Designing a nanobody against MerD

Our target is the HTH-type transcriptional regulator MerD, with this sequence: MNAYTISRLAEDAGVSVHVVRDYVLRGLLHPARRTDSGYGIFDEQSLMRLRFVRTAFESGIGLDELARLCRALDADDGSDVIGCVERLLRQIAARQAALAVVETQLAGLTHCADEGHAHA

Our binder is a nanobody of 121 residues, which starts out as: QVQLQESGGGLVQPGGSLRLSCAASGFTSRYYLMYWVRQAPEKGLEWVSTISTDGGDTYYADSVKGRFTVSRDNAKNTLYLQMNSLKPEDAAQYYCAKLDVKYLFTGLAYRGQGTQVTVSS

Here is the predicted structure of the unmutated complex.
């Protein structure tokens, strides 16, 4: 089992220590344990969660929704976790559909220009 | 104990169809997201499809969209995968899986023994 200081966790996830601290404050991460001096020690599950949350956030999923999922996981509330996952999957599917519409519109600009007229 | 038993695999020509089944026991499947994964020889596991707890939402890998349909019958604790327009690249061992969302970020999932799909001319 790998043990991570906050500095090593941040480095392996490719984020600043400030980002890790912010995620802990928001309930998106928790240390696996604390040292006698109070420093947080993280584990491989923490790294996997951090990478997931970072990728989801950078993809446009809100931190409030991600925090709700993480709180459900930490509370061991299986039905609430499933509900969160289903809502996130629907949001992702809706975004993918919207992006596909935008992609078609942009690719179709040359089609509209080639026709050279308005339709009735 | 949790058990998943896949069936319905076989040999089919390109363009053919197969319907896979997954009989679940030892848990109430309607409380869980269920999914299909596949593994070709000397390759890693590839996600194929996911279905929501009530069956109302379905999700597919780009490689199978429009050709495969996942469904479930929660009264029978059974998951299905209808595979149409099969291609040689679809040949693989197919597994159904119960995703344990408690371990969402570790990728831990319970799966059956699988069923072999072979596509050849």

Residues are numbered straight along each chain, without an antibody numbering scheme. Every structure and binding outcome here is computed rather than measured.

The site is mostly helical. From the binder's CDR3 loop, F105 sits among MerD's M48, R49, F52, L69 and L73, with V101, L104 and T106 making contact nearby. In CDR1, L33 rests on target V85 and E86. In CDR2, T53 hydrogen-bonds to target E86, D57 forms a salt bridge with target R90, and Y59 leans on target L89. Each round alters the best design so far, which we call the parent, and is judged against it.

We begin with T106M, and the predicted result is a gain in binding over the parent. Threonine at this CDR3 position touches target Q45 and M48. Methionine keeps both and also reaches target E44, so its longer, flexible, uncharged side chain probably covers this stretch of helix better. We carry T106M forward.

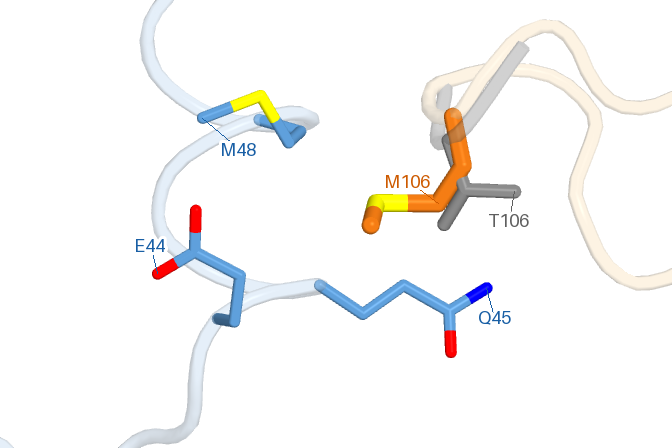
T106M beside target E44, Q45 and M48, with the old side chain in gray, the new one in orange and target residues in blue. In every panel, a dashed line is a polar contact in that particular model; the discussion ignores those that don't recur across predictions.

What S29F does in round two is strengthen predicted binding. Neither serine nor phenylalanine at this CDR1 position makes lasting contact with MerD, although binder L33 now picks up target I82. The effect may be indirect, through the way the loop sits, but the contacts do not settle that. S29F stays.

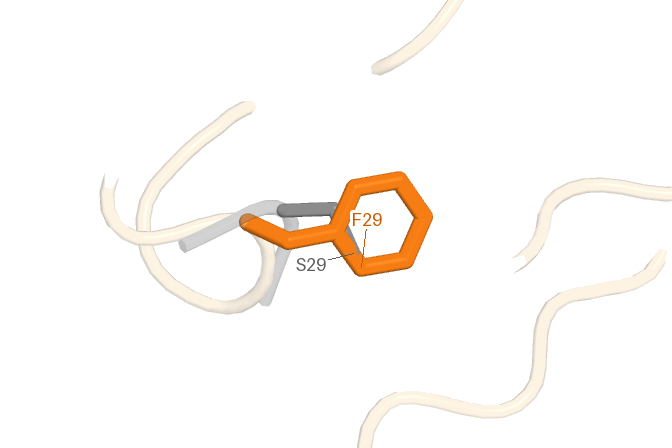
S29F on the binder, with no target residue near enough to draw.

Now put L33F+S52D+Y103G+F105Y on the binder, and predicted binding is far down on the parent. Beforehand, L33 lies against target I82, V85 and E86, S52 grazes target E86, Y103 meets target Q45, and F105 occupies its largely hydrophobic pocket. Afterwards, the binder cannot be placed reliably, so we have no new contacts to read. Bulk, charge and flexibility all change together, and we cannot single out a cause. We keep the parent.

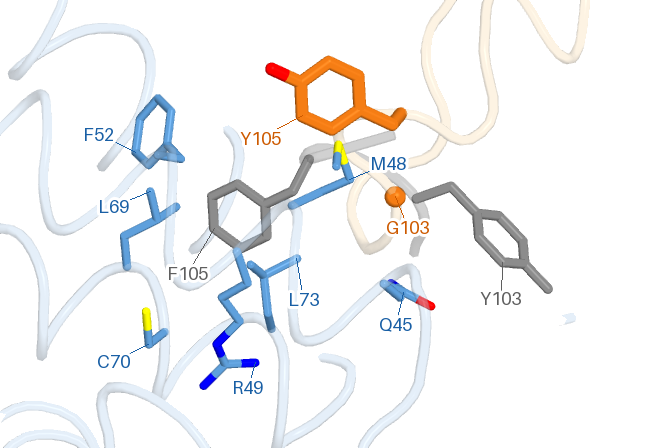
F105Y and Y103G overlaid on the earlier pose, near target Q45, M48, R49, F52, L69 and L73.

Given S52D+D57Y, we would expect diminished binding. In CDR2, a serine that only brushes target E86 becomes a larger aspartate pressed against it, acid beside acid. Meanwhile Y57 still lies along target R90 but cannot form the salt bridge. Crowding and repulsion at binder position 52 are plausible costs, though this round cannot separate them from the lost bridge. Neither change is kept.

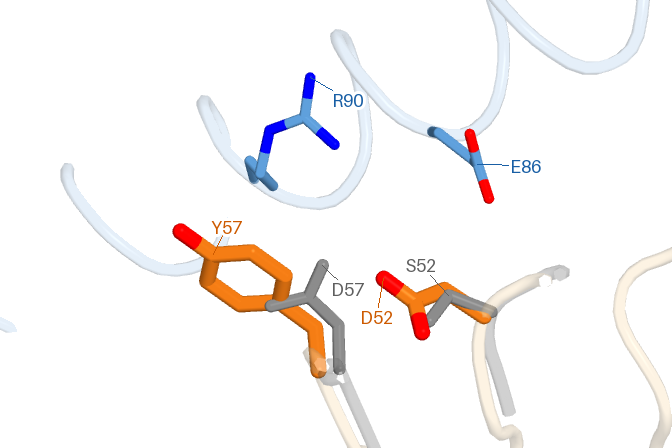
S52D and D57Y beside target E86 and R90.

The next variant is Y32R+D57E+F105L+M106Y, and the computed verdict is strongly destabilizing for binding. In the parent, Y32 covers target I82, D57 pairs with target R90, F105 fills the pocket, and M106 spans target E44, Q45 and M48. The variant has no dependable arrangement on MerD. A charge beside isoleucine or an underfilled pocket could each hurt, but these remain guesses, and the parent stands.

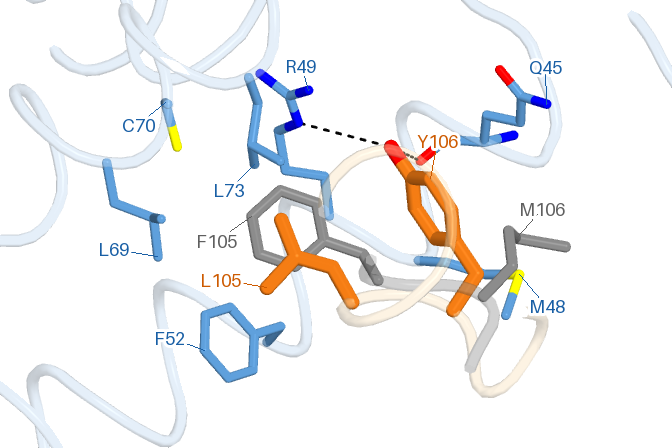
F105L and M106Y among target Q45, M48, R49, F52, L69 and L73.

Round six examines F105Y alone, and the prediction is a large loss relative to the parent. Phenylalanine nestles against target M48, R49, F52, L69 and L73, whereas with tyrosine no convincing complex emerges. The only difference is a hydroxyl group, which suggests that the pocket lacks either the room or a hydrogen-bond partner for it. This change could also be enough to account for round three. We keep F105.

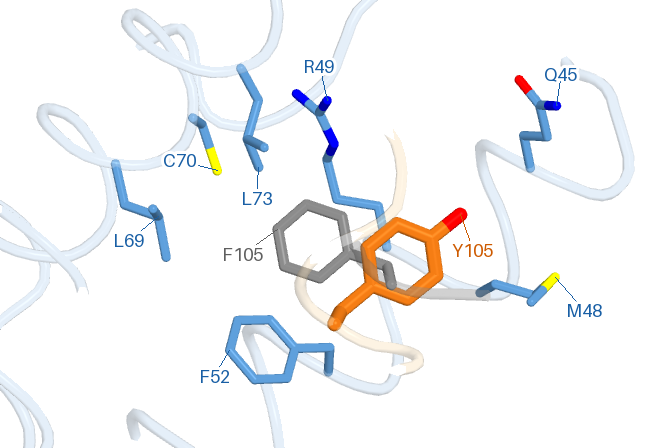
F105Y surrounded by target M48, R49, F52, L69, C70 and L73.

What T53S does to predicted binding is leave it about as it is. Serine preserves the hydrogen bonds to target E86, including the backbone one. Threonine's packing on that glutamate disappears, as does the packing from binder L33, apparently at little cost. The methyl group seems dispensable, but with no gain the parent keeps T53.

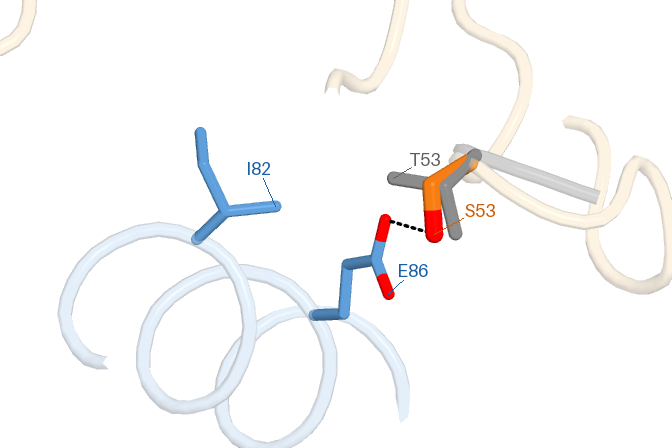
T53S next to target I82 and E86.

With F105W on the binder, computed binding falls far below the parent's. Phenylalanine's seat between the target's M48 and L73 helices gives way to no trustworthy placement at all. Tryptophan is aromatic too, but it is bigger and carries a polar NH. Together with tyrosine, it points to a snug, nonpolar pocket. Again F105 stays.

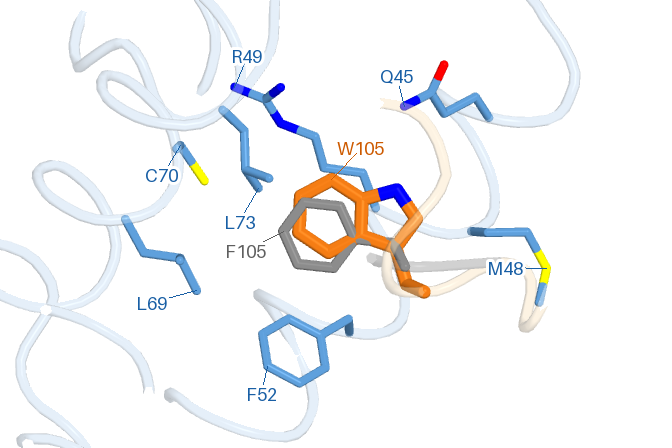
F105W amid target M48, R49, F52, L69, C70 and L73.

Given Y31W+Y59I, the expectation is greatly diminished binding. The parent's Y31 only skims target I82, while Y59 lies on target L89, and the variant's position is too uncertain to assign contacts. A short, branched isoleucine may not replace the reach of a flat ring, or tryptophan may disturb CDR1. We cannot tell which, and we drop both.

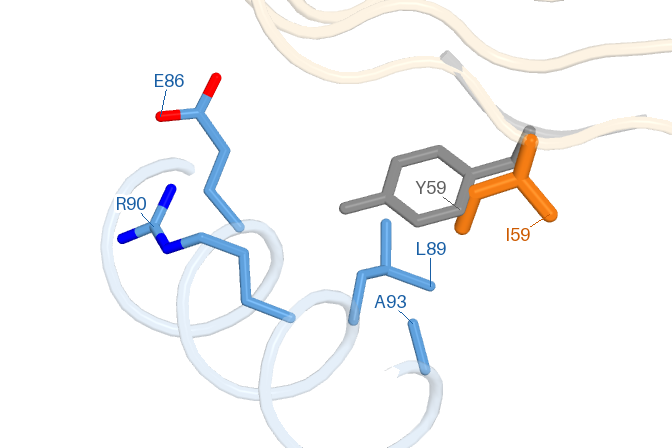
Y59I overlaid on the earlier pose, near target E86, L89, R90 and A93.

For round ten the change is M106R, and the computed verdict is destabilizing for binding. Where methionine packs along target E44, Q45 and M48, arginine hardly meets the latter two, and binder L33 loses target I82. You might expect a salt bridge to target E44, but none appears. Close packing seems to matter more here than length or complementary charge, and M106 remains.

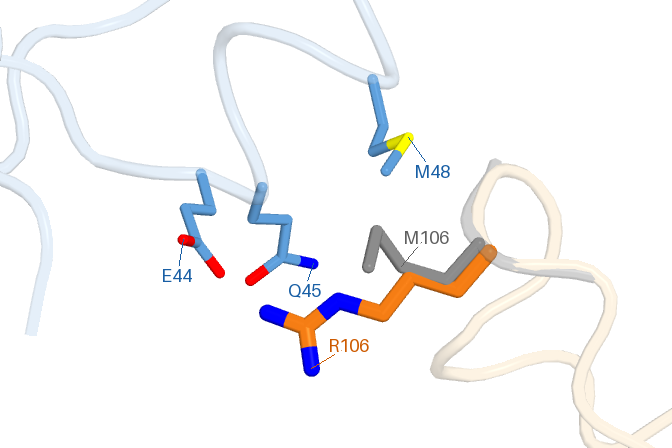
M106R beside target E44, Q45 and M48.

We turn to D57I+V101I, and the result is a large predicted loss against the parent. D57I removes the charge that pairs with target R90, while V101I enlarges a CDR3 side chain already resting on target V81 and I82. No reliable complex is left to inspect. Even one extra carbon can crowd a tight spot, but neither change is tested alone. Both are discarded.

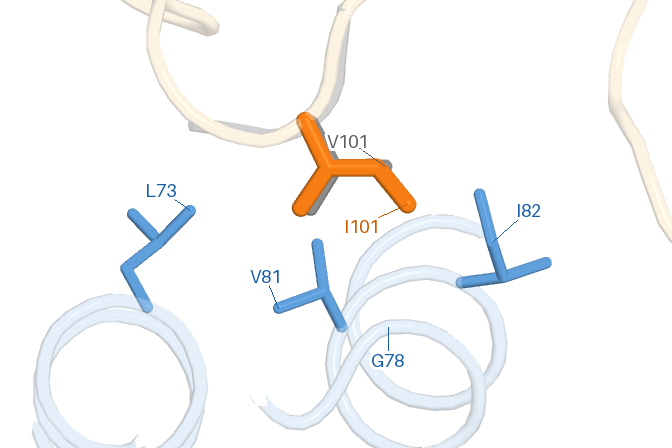
V101I near target L73, G78, V81 and I82.

What Y31K+T53S+L104F+L108I does is strengthen modelled binding. In this parent, L104 touches target L69, L73 and V85, and phenylalanine extends that hydrophobic contact to target V81. K31 grazes target I82 as tyrosine did, S53 keeps the hydrogen bonds to target E86, and binder position 108 makes no lasting contact either way. Some packing is given up: binder L33 on target E86, V101 on target I82, and F105 on target L69. The new ring is a tempting explanation, but the gain belongs to the set, and all four changes enter the parent.

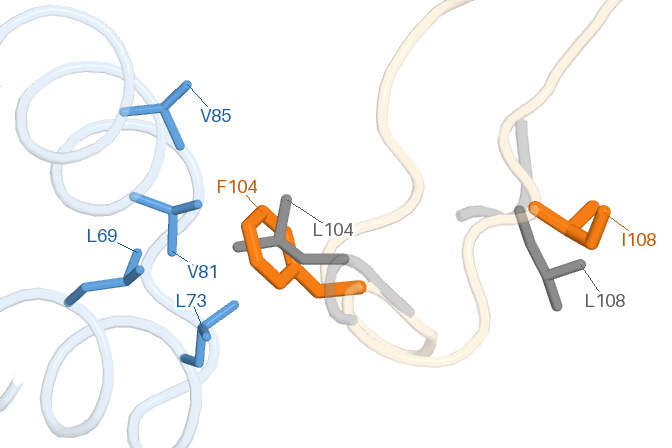
L104F and L108I, with target L69, L73, V81 and V85.

Put S53R on the binder, and predicted binding is roughly flat against the new parent. Arginine retains the backbone hydrogen bond to target E86 and trades the other for a salt bridge. It also packs against target I82 and E86, and binder L33 regains that glutamate. Perhaps the cost of ordering and desolvating a long, charged side chain cancels the added contacts. We stay with S53.

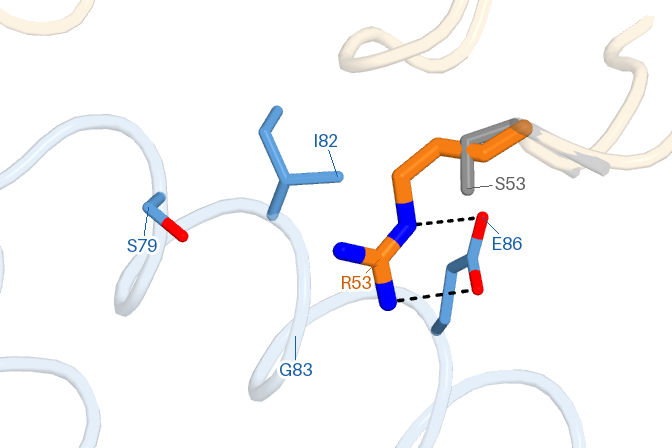
S53R near target S79, I82, G83 and E86.

Given Y32W+Y103T, we would expect improved binding. In CDR1, tryptophan keeps tyrosine's contact with target I82 and spreads onto target G78, where the absence of a side chain can let a broad ring come close. Binder position 103 only brushes target Q45, before and after. The contacts make W32 the likelier contributor, though the pair is never separated. Both go forward.

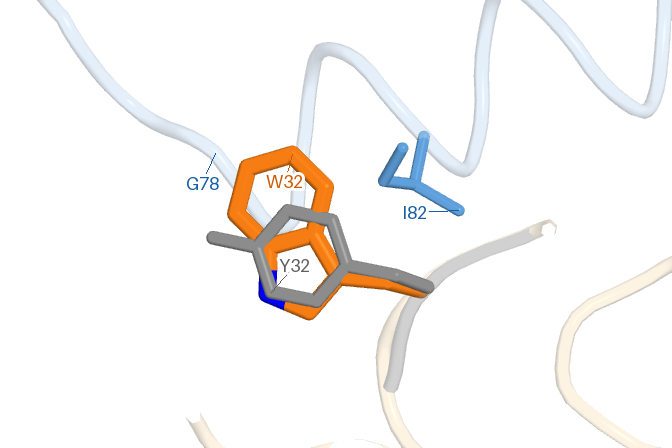
Y32W beside target G78 and I82.

Next comes K31Y+W32V+S53N+Y59L, and the computed verdict is strongly destabilizing for binding. The binder shifts on MerD. Y31 and V32 make no steady contact, N53 gives up the hydrogen bonds to target E86 and just grazes target G78, and L59 sits on target I82, V85 and E86 instead of L89. Binder D57 leaves target R90 to hydrogen-bond with S79, binder L33 trades target V85 for G78, and binder T50 meets target I82. These new contacts apparently do not repay the loss of the old arrangement, and the parent is retained.

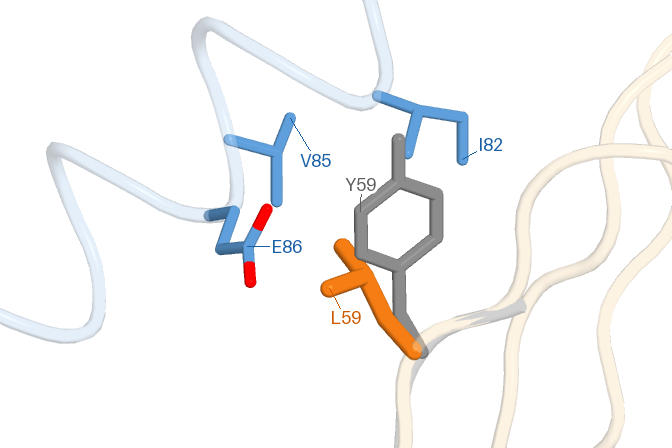
Y59L with target I82, V85 and E86, the old binder overlaid on the new pose.

When we examine S52N, the result is a large predicted loss relative to the parent. Serine here packs against target E86, and with asparagine the binder finds no credible placement. Asparagine is neutral, so repulsion cannot be the explanation. Since both variants carrying aspartate here also fared poorly, limited room is a reasonable inference. S52 stays.

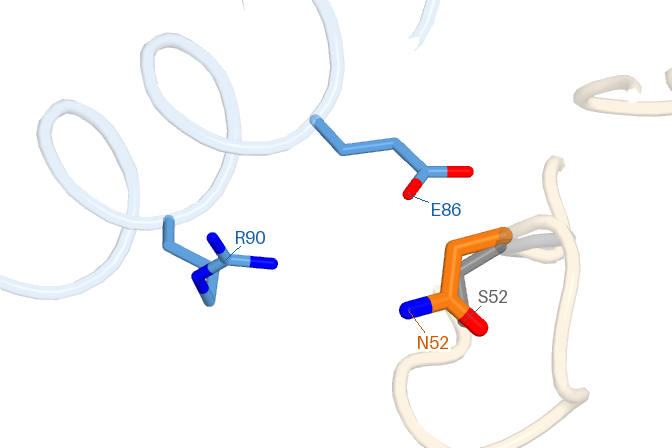
S52N overlaid on the earlier pose, near target E86 and R90.

What D57Y does by itself is leave predicted binding essentially unchanged. Tyrosine loses the salt bridge to target R90 but still lies against it, as aromatic rings often do with arginine. So the bridge looks replaceable, and S52D becomes the likelier cause of the loss in round four, although the parent was different then. We keep D57.

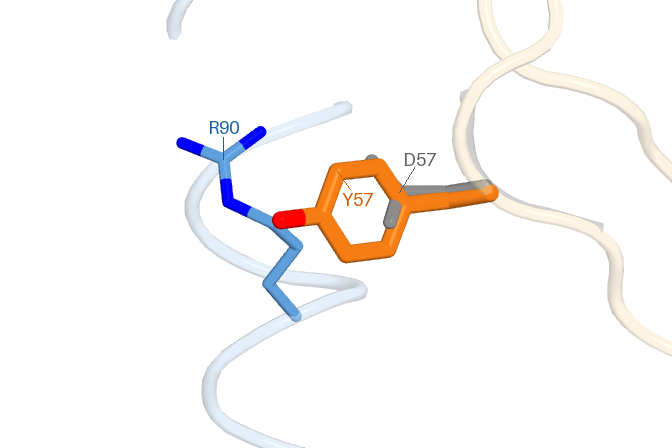
D57Y beside target R90.

The best design overall is the one from round fourteen, carrying S29F+Y31K+Y32W+T53S+Y103T+L104F+T106M+L108I. It is predicted to bind far better than the start, with a confidently modelled interface, and its sequence is: QVQLQESGGGLVQPGGSLRLSCAASGFTFRKWLMYWVRQAPEKGLEWVSTISSDGGDTYYADSVKGRFTVSRDNAKNTLYLQMNSLKPEDAAQYYCAKLDVKTFFMGIAYRGQGTQVTVSS

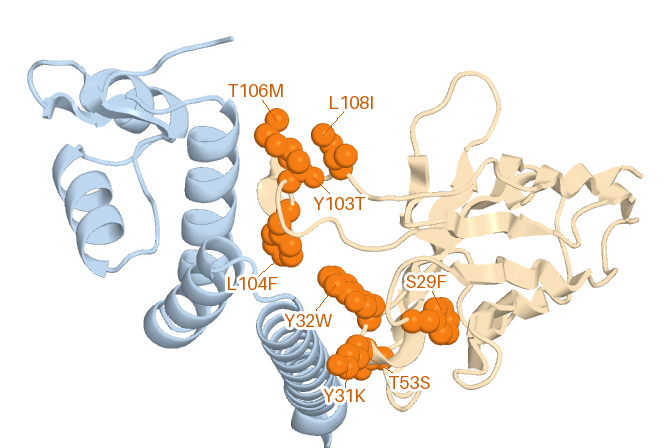
The whole final complex, with MerD in pale blue, the binder in pale orange and side chains that differ from the start as orange spheres.

So what does MerD want from a binder? The predictions favor a hydrophobic CDR3 face: phenylalanine at 105 against target M48, R49, F52 and L73, and methionine at 106 along target E44, Q45 and M48. Beside them, F104 covers target L69, L73 and V85, and V101 meets target L73 and V81. Binder W32, L33 and L99 gather around target I82. The larger rings at 32 and 104 are supported only as parts of combined changes, while F29 helps on its own without steady contact.

In CDR2, the predictions favor a small serine at 52 and a residue at 53 that keeps the backbone hydrogen bond and a polar contact with target E86, which serine, threonine and arginine all manage. Aspartate or tyrosine at 57 suits target R90, and Y59 is best left on target L89, though its replacements were only tried alongside other changes. The predictions argue against a larger or more polar ring at binder position 105, arginine at 106, and aspartate or asparagine at 52.